Target, a BAH domain-containing protein from Hyphomicrobiales: MKKATLLIPSGSSQHLFVILTNPCDGNQCCVASFSSVKDGGKHDTTCLVAAGEHPSISKDSFIEYRMADVLPCDRITQFVTKWYYTPKPDVSEKLFERIRAGIEASDFTPRRVQMYFAANHHR

Starting nanobody, numbered sequentially along the chain: QVKLEESGGGLVQAGGSLRLSCAASGRISSIDSNGWFRQTPGKERELVAAIYIEAGATHYADSVKGRFTISRDNAKSTVYLQMNSLKPEDTAVYYCAAKLDDDINAYWGPGTQVTVSS

Backbone model:
């Protein structure tokens, strides 16, 4: 389950998410999203993702750690089964480790997510 | 725009087999996933099988695992559902669906009736 990516609907668009941990005993996983770099805009620079570093990333992007979250794993599976979420290719091991490192390094990661990740990242 | 058209539905005896086809036309190069859904009167449409083109993966509802197979002919942009060991509870209208990589909405075919008699 970890390293898997999904397109998840948000408003009128979809956002690419990556699963950062395997399910814990409480049936939860840590997730983070990709966002495109905007000209002239400010963004979290903790983990930058170049266009093409993942098949579904066509523009220079960053990880939006302020939106990192802990979700029920069964809900993720159910929404794939209902065709709400769209599976995309796994991230490479190299990219995966960079993304995970940013959970602790970014000033924007919610404290709740940092604490969850510290307890569950070995999964 | 994507236009979908199912074929291959009909009446079949329990234990029999049927193959559904779904031809796509229009902006077919943007299709990222295909699904087969089914619906019985009074129930919500349920996903039966999906194929995710970029991910290179398939998914099946538990009720059809081992009996149904989704496949895709890349050259024809045609999706198939091979249905084996059919049961009366498989009776439904079957819909082909497609999602594009840049659209939150799905495109649907008109549906084809599958009836499995006991």

All structures and outcomes described here are computed predictions that have not been checked by measurement.

## Step 1: Gly35→Thr and Tyr52→Ser

Given Gly35→Thr in CDR1 and Tyr52→Ser in CDR2, the variant was expected to bind far worse than the starting design, which remained the current lead. Gly35 had only grazed the target's Trp83, while Tyr52 had rested against target Trp83, Thr86 and Pro87. The variant could not be placed reliably, and neither swap could be blamed alone.

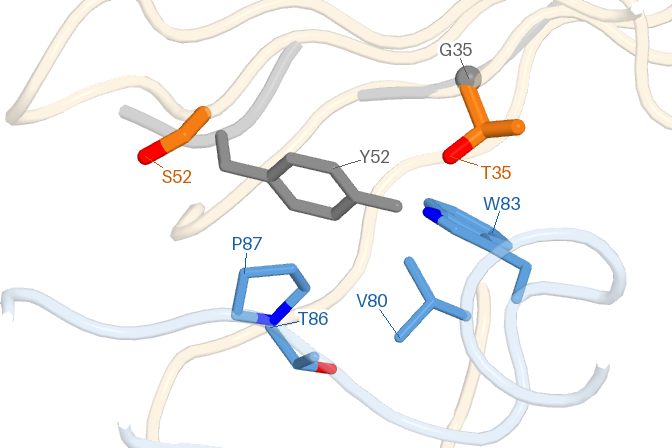
Tyr52→Ser and Gly35→Thr overlaid on the earlier pose, with old side chains gray, new ones orange, and target Val80, Trp83, Thr86 and Pro87 blue. Only one of the repeated predictions is pictured each time, with dashes for its possible hydrogen bonds; the description keeps to bonds found in a majority of the models.

## Step 2: Ala106→Phe

With Ala106→Phe in CDR3, the nanobody was predicted to bind worse, and the swap was dropped. Alanine had scarcely reached target Trp83, whereas phenylalanine lay against it, as did binder Ala50. Covering a tryptophan is often favorable, so these contacts did not explain the loss.

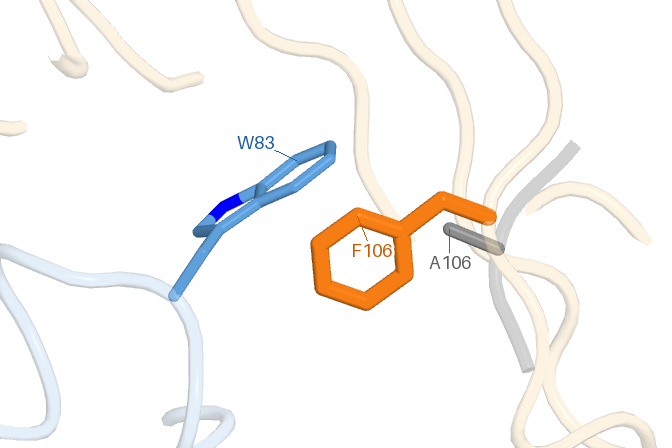
Ala106→Phe beside target Trp83.

## Step 3: Asn105→Gly

Compared with the current lead, the Asn105→Gly variant ranked far higher for predicted binding and replaced it. Neither residue at this CDR3 position made lasting contact with the target. Elsewhere, binder Ser33 settled against target Trp83, and framework Glu44 formed a salt bridge with target Lys82. Binder Tyr52 traded its packing against target Trp83 and Thr86 for a hydrogen bond to Trp83. Glycine's backbone freedom may have let the loop, and with it the nanobody, sit better.

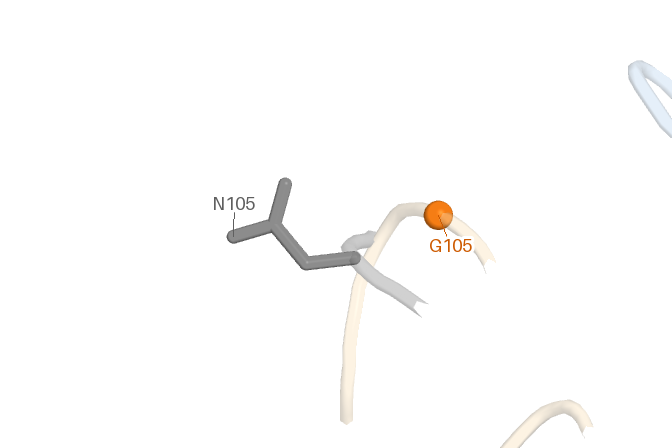
Asn105→Gly, with no target residue near enough to be drawn.

## Step 4: Asp101→Tyr and Ile104→Val

Next came Asp101→Tyr and Ile104→Val, both in CDR3. They hurt modelled binding and were not kept. Asp101 had brushed target Leu7 and Lys88, while the tyrosine made a backbone hydrogen bond to target Gln14. Ile104 had spanned target Ser12, Ser13 and Gln14, but the shorter valine missed Gln14. Binder Tyr52 and Glu54 gained some packing, perhaps too little to offset this and the loss of the binder's Ser33 and Glu44 contacts.

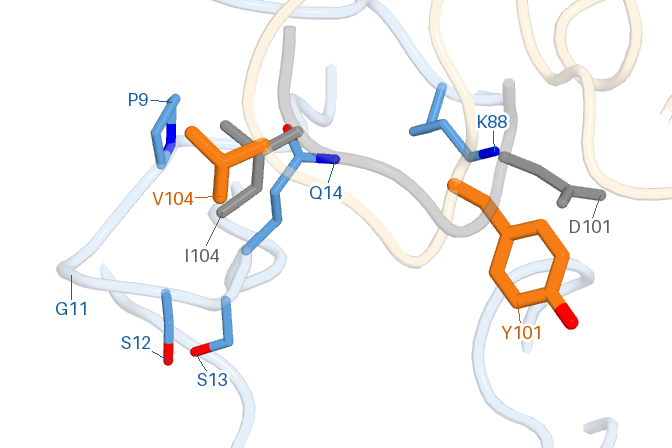
Ile104→Val and Asp101→Tyr with target Ser12, Ser13, Gln14 and Lys88.

## Step 5: Tyr52→Asp and Ile104→Leu

Given Tyr52→Asp and Ile104→Leu, binding was expected to fall far short of the current lead's, and both were discarded. Tyr52 had engaged target Trp83 and Pro87, and Ile104 target Ser12 through Gln14. No dependable complex emerged. Replacing a ring with a short acid was the harsher change chemically, but its effect was not isolated.

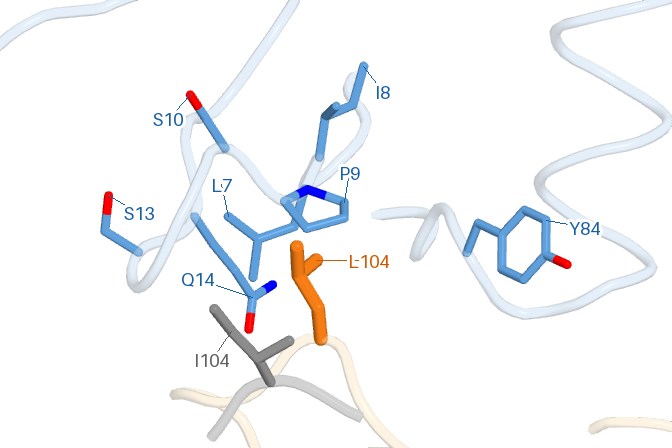
Ile104→Leu overlaid on the earlier pose, near target Pro9, Ser13, Gln14 and Tyr84.

## Step 6: Ile104→Arg

With Ile104→Arg in place, predicted binding was much weaker, so isoleucine stayed. Arginine hydrogen-bonded to the backbone of target Gly11 and still met Ser12, but gave up Ser13 and Gln14. The binder's contact changes from step 3 were also reversed. A long, charged side chain apparently suited this stretch less than a compact, nonpolar one.

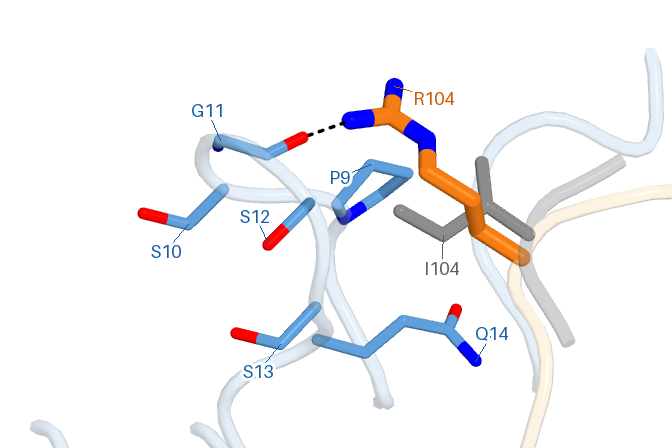
Ile104→Arg beside target residues Pro9 through Gln14.

## Step 7: Asp101→Glu

Set against the current lead, the Asp101→Glu variant ranked far lower for computed binding and was dropped. Where aspartate had hardly touched the target, glutamate made a salt bridge with its Lys88 and a backbone hydrogen bond to its Gln14. Binder Asp32 and Tyr52 also gained packing. However, binder Ser33, Glu44 and Leu47 lost their respective contacts with target Trp83, Lys82 and Thr81. The longer acid may have drawn the nanobody away from that patch.

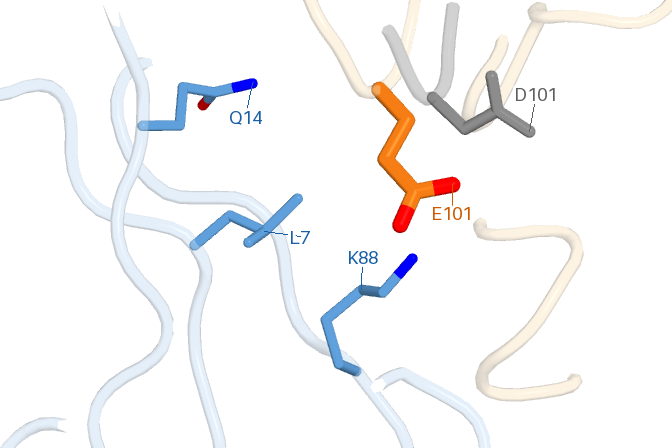
Asp101→Glu with target Leu7, Gln14 and Lys88.

## Step 8: Glu54→Arg and Lys99→Val

This step paired Glu54→Arg in CDR2 with Lys99→Val in CDR3. It badly hurt predicted binding and was not carried forward. Glu54 had formed a salt bridge with target Lys88, hydrogen-bonded to Ser56 and leaned on Pro55 and Pro89. Binder Lys99 had lain along target Trp83, hydrogen-bonding to Thr86 and the backbones of Trp83 and Tyr85. The variant had no reliable placement. Arginine could have repelled target Lys88, and valine's side chain offered no hydrogen bonds, so either might have contributed.

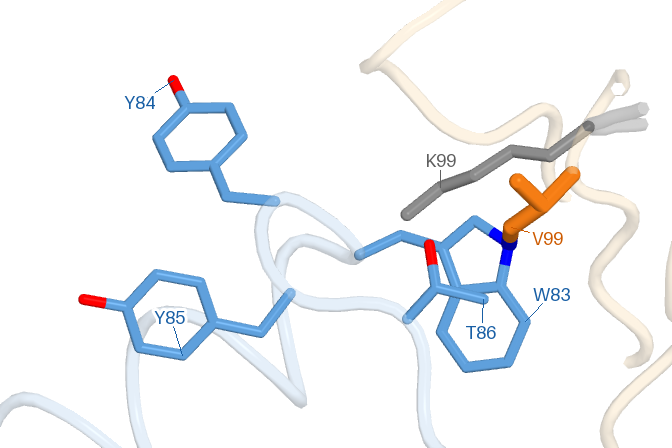
Lys99→Val beside target Trp83, Tyr84, Tyr85 and Thr86.

## Step 9: Asp32→Tyr and Glu54→Lys

Given Asp32→Tyr in CDR1 and Glu54→Lys, the variant was expected to bind far less well, and the current lead stood. Both acids had formed salt bridges with target Lys88. No convincing complex was found, possibly because that lysine lost both partners and faced a like charge.

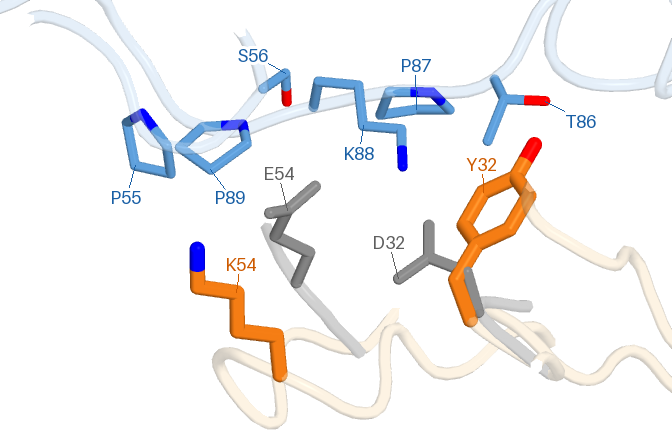
Glu54→Lys and Asp32→Tyr overlaid on the earlier pose, near target Pro55, Ser56, Lys88 and Pro89.

## Step 10: Tyr52→Leu and Ala97→Tyr

With Tyr52→Leu and Ala97→Tyr in place, modelled binding was far poorer, and neither was kept. Tyr52 had hydrogen-bonded to target Trp83, and binder Ala97, at the base of CDR3, had sat against the same residue. The variant's position was uncertain, but leucine lacked the hydroxyl, and tyrosine at 97 may have crowded the tryptophan.

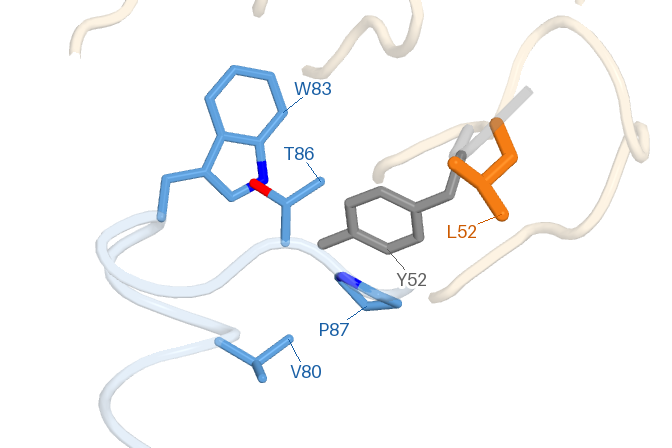
Tyr52→Leu overlaid on the earlier pose, near target Val80, Trp83, Thr86 and Pro87.

## Step 11: Ala57→Lys and Asp103→Glu

Benchmarked against the current lead, the variant with Ala57→Lys and Asp103→Glu ranked higher for predicted binding, and both swaps were carried forward. In CDR2, Ala57 had made no persistent contact, whereas lysine reached target Asp90 to form a salt bridge. Nearby, binder Ala55 gained contact with target Pro89. Position 103 in CDR3 only skimmed target Gln14 with either acid. The new charge pair was a plausible explanation, though neither swap was tried alone.

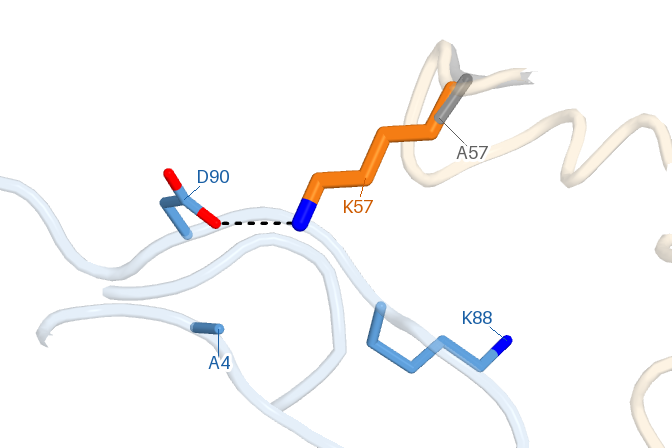
Ala57→Lys with target Ala4, Lys88 and Asp90.

## Step 12: Gly35→Gln and Tyr52→Met

Gly35→Gln and Tyr52→Met came next. Together they sharply reduced predicted binding and were set aside. Gly35 had bordered target Trp83, while Tyr52 had hydrogen-bonded to it and rested on target Pro87. With no trustworthy complex to inspect, added bulk at 35 and the missing phenol at 52 both remained possible causes.

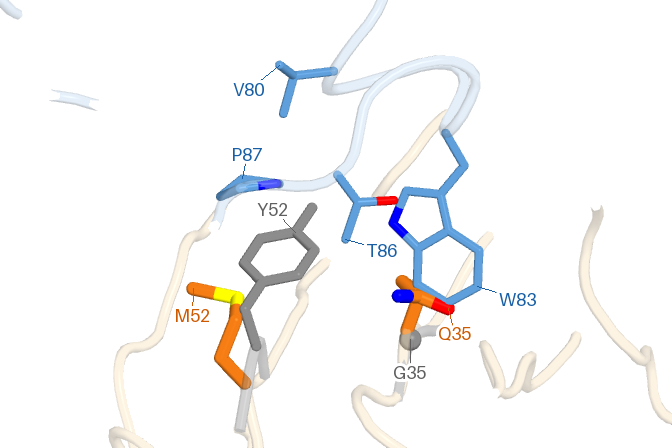
Tyr52→Met and Gly35→Gln overlaid on the earlier pose, near target Val80, Trp83, Thr86 and Pro87.

## Step 13: Tyr52→Arg

Given Tyr52→Arg alone, the variant was expected to fall far below the current lead in binding, so tyrosine stayed. No reliable placement showed what became of its contacts with target Trp83 and Pro87. Serine, aspartate, leucine and methionine had fared similarly in paired swaps, consistent with a need for a ring that both covers proline and offers a hydrogen bond.

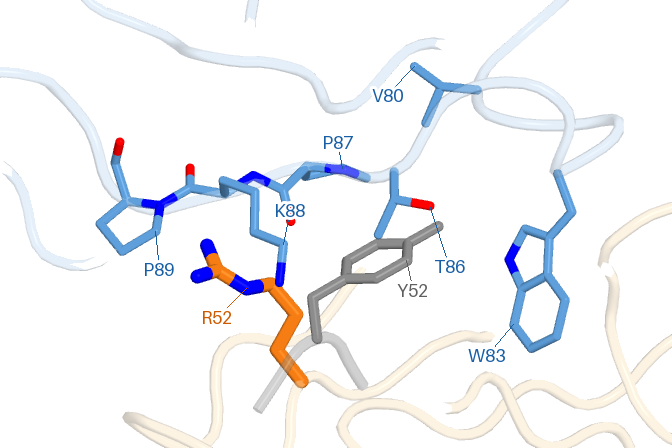
Tyr52→Arg overlaid on the earlier pose, near target Trp83, Thr86, Pro87 and Lys88.

## Step 14: Ser33→Lys and Gly35→Thr

With Ser33→Lys and Gly35→Thr in CDR1, the nanobody was predicted to bind much worse, and the pair was dropped. Ser33 had nestled against target Trp83, with Gly35 at its edge. The variant found no clear seat, perhaps because larger side chains left the tryptophan too little room.

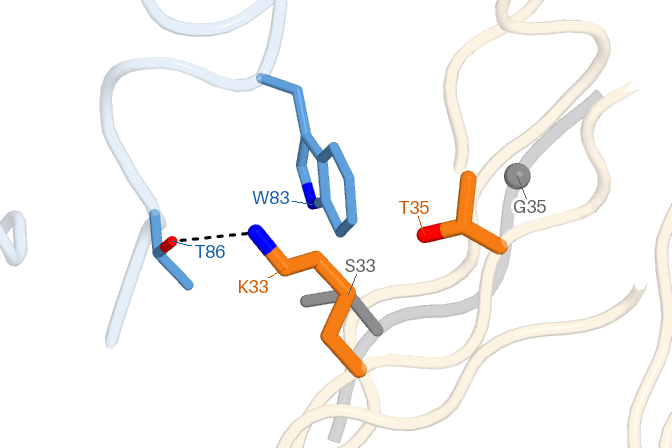
Ser33→Lys and Gly35→Thr with target Trp83 and Thr86.

## Step 15: Gly35→Phe

Against the current lead, the Gly35→Phe variant ranked far lower for modelled binding and was discarded. Glycine had only just touched target Trp83, yet replacing it alone left no dependable complex. As with the paired threonine and glutamine swaps, a side chain here probably filled space the tryptophan needed.

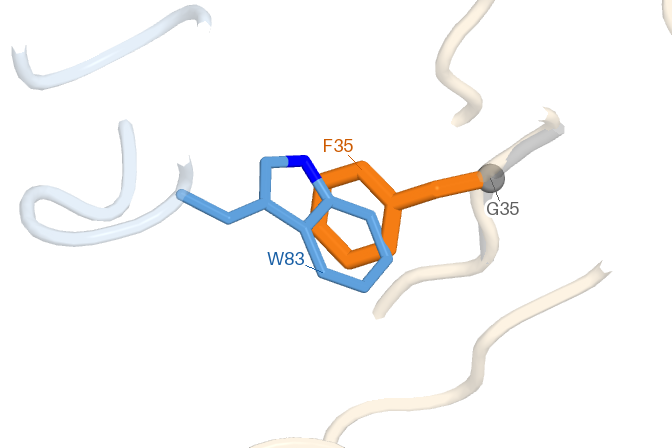
Gly35→Phe overlaid on the earlier pose, beside target Trp83.

## Step 16: Lys99→Glu

The swap here was Lys99→Glu. It greatly weakened predicted binding and was not kept. Lysine had lain against target Trp83, hydrogen-bonding to its backbone and to Thr86. The variant could not be positioned with confidence. Glutamate, like valine earlier, lacked lysine's hydrogen-bond donor and its reach, which likely mattered here.

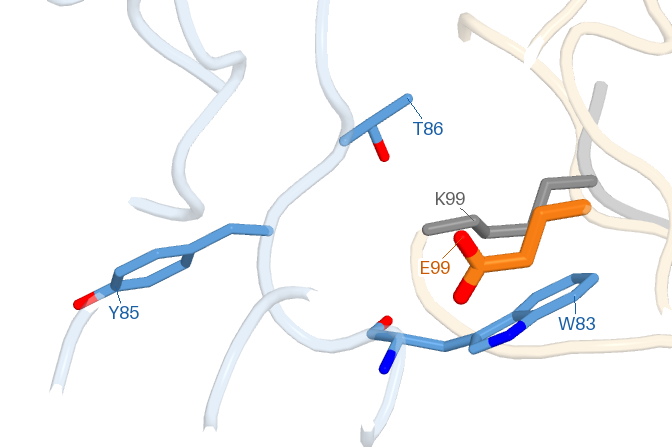
Lys99→Glu beside target Trp83, Tyr85 and Thr86.

## Step 17: Ile104→Phe and Ala106→Ser

Given Ile104→Phe and Ala106→Ser, the variant was expected to bind less well, leaving the current lead unchanged. Phenylalanine covered target Pro9, Ser12, Ser13 and Gln14, as isoleucine now did, and serine, like alanine, lay against target Trp83. These unchanged contacts did not account for the decline.

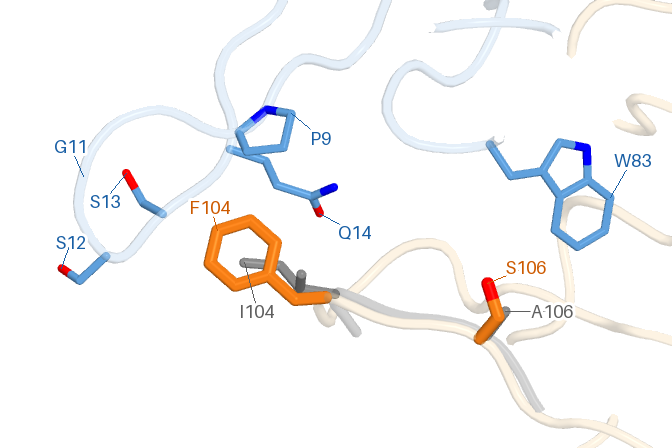
Ile104→Phe and Ala106→Ser with target Pro9, Ser12, Ser13, Gln14 and Trp83.

## What the predictions favored

The best design came from step 11 and carried Ala57→Lys, Asp103→Glu and Asn105→Gly. It was predicted to bind far better than the start, with a confidently modelled interface.

Final nanobody: QVKLEESGGGLVQAGGSLRLSCAASGRISSIDSNGWFRQTPGKERELVAAIYIEAGKTHYADSVKGRFTISRDNAKSTVYLQMNSLKPEDTAVYYCAAKLDDEIGAYWGPGTQVTVSS

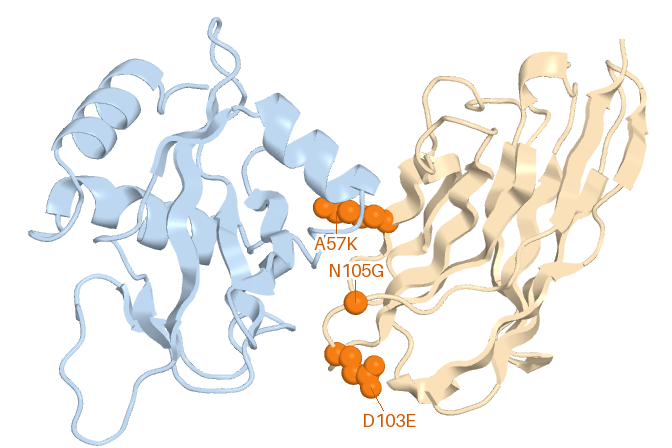
The final complex, with the target pale blue, the binder pale orange and side chains differing from the start as orange spheres.

The predictions favored a binder that surrounded target Trp83. On the nanobody, this meant hydrophobic Phe37 and Leu47, small residues at 33, 97 and 106, and glycine at 35, with Tyr52 and Lys99 supplying both packing and hydrogen bonds.

Around that core they favored complementary charges: binder Asp32 and Glu54 for target Lys88, binder Glu44 for target Lys82, and binder Lys57 for target Asp90. In CDR3, they preferred isoleucine at 104, against target Pro9 and Ser12 through Gln14, followed by glycine at 105.

They argued against bulk near target Trp83, replacing binder Tyr52 or Lys99, and positive charge at binder position 104 or, on paired evidence only, 54. They also disfavored lengthening binder Asp101, where new polar contacts came with losses elsewhere in the interface.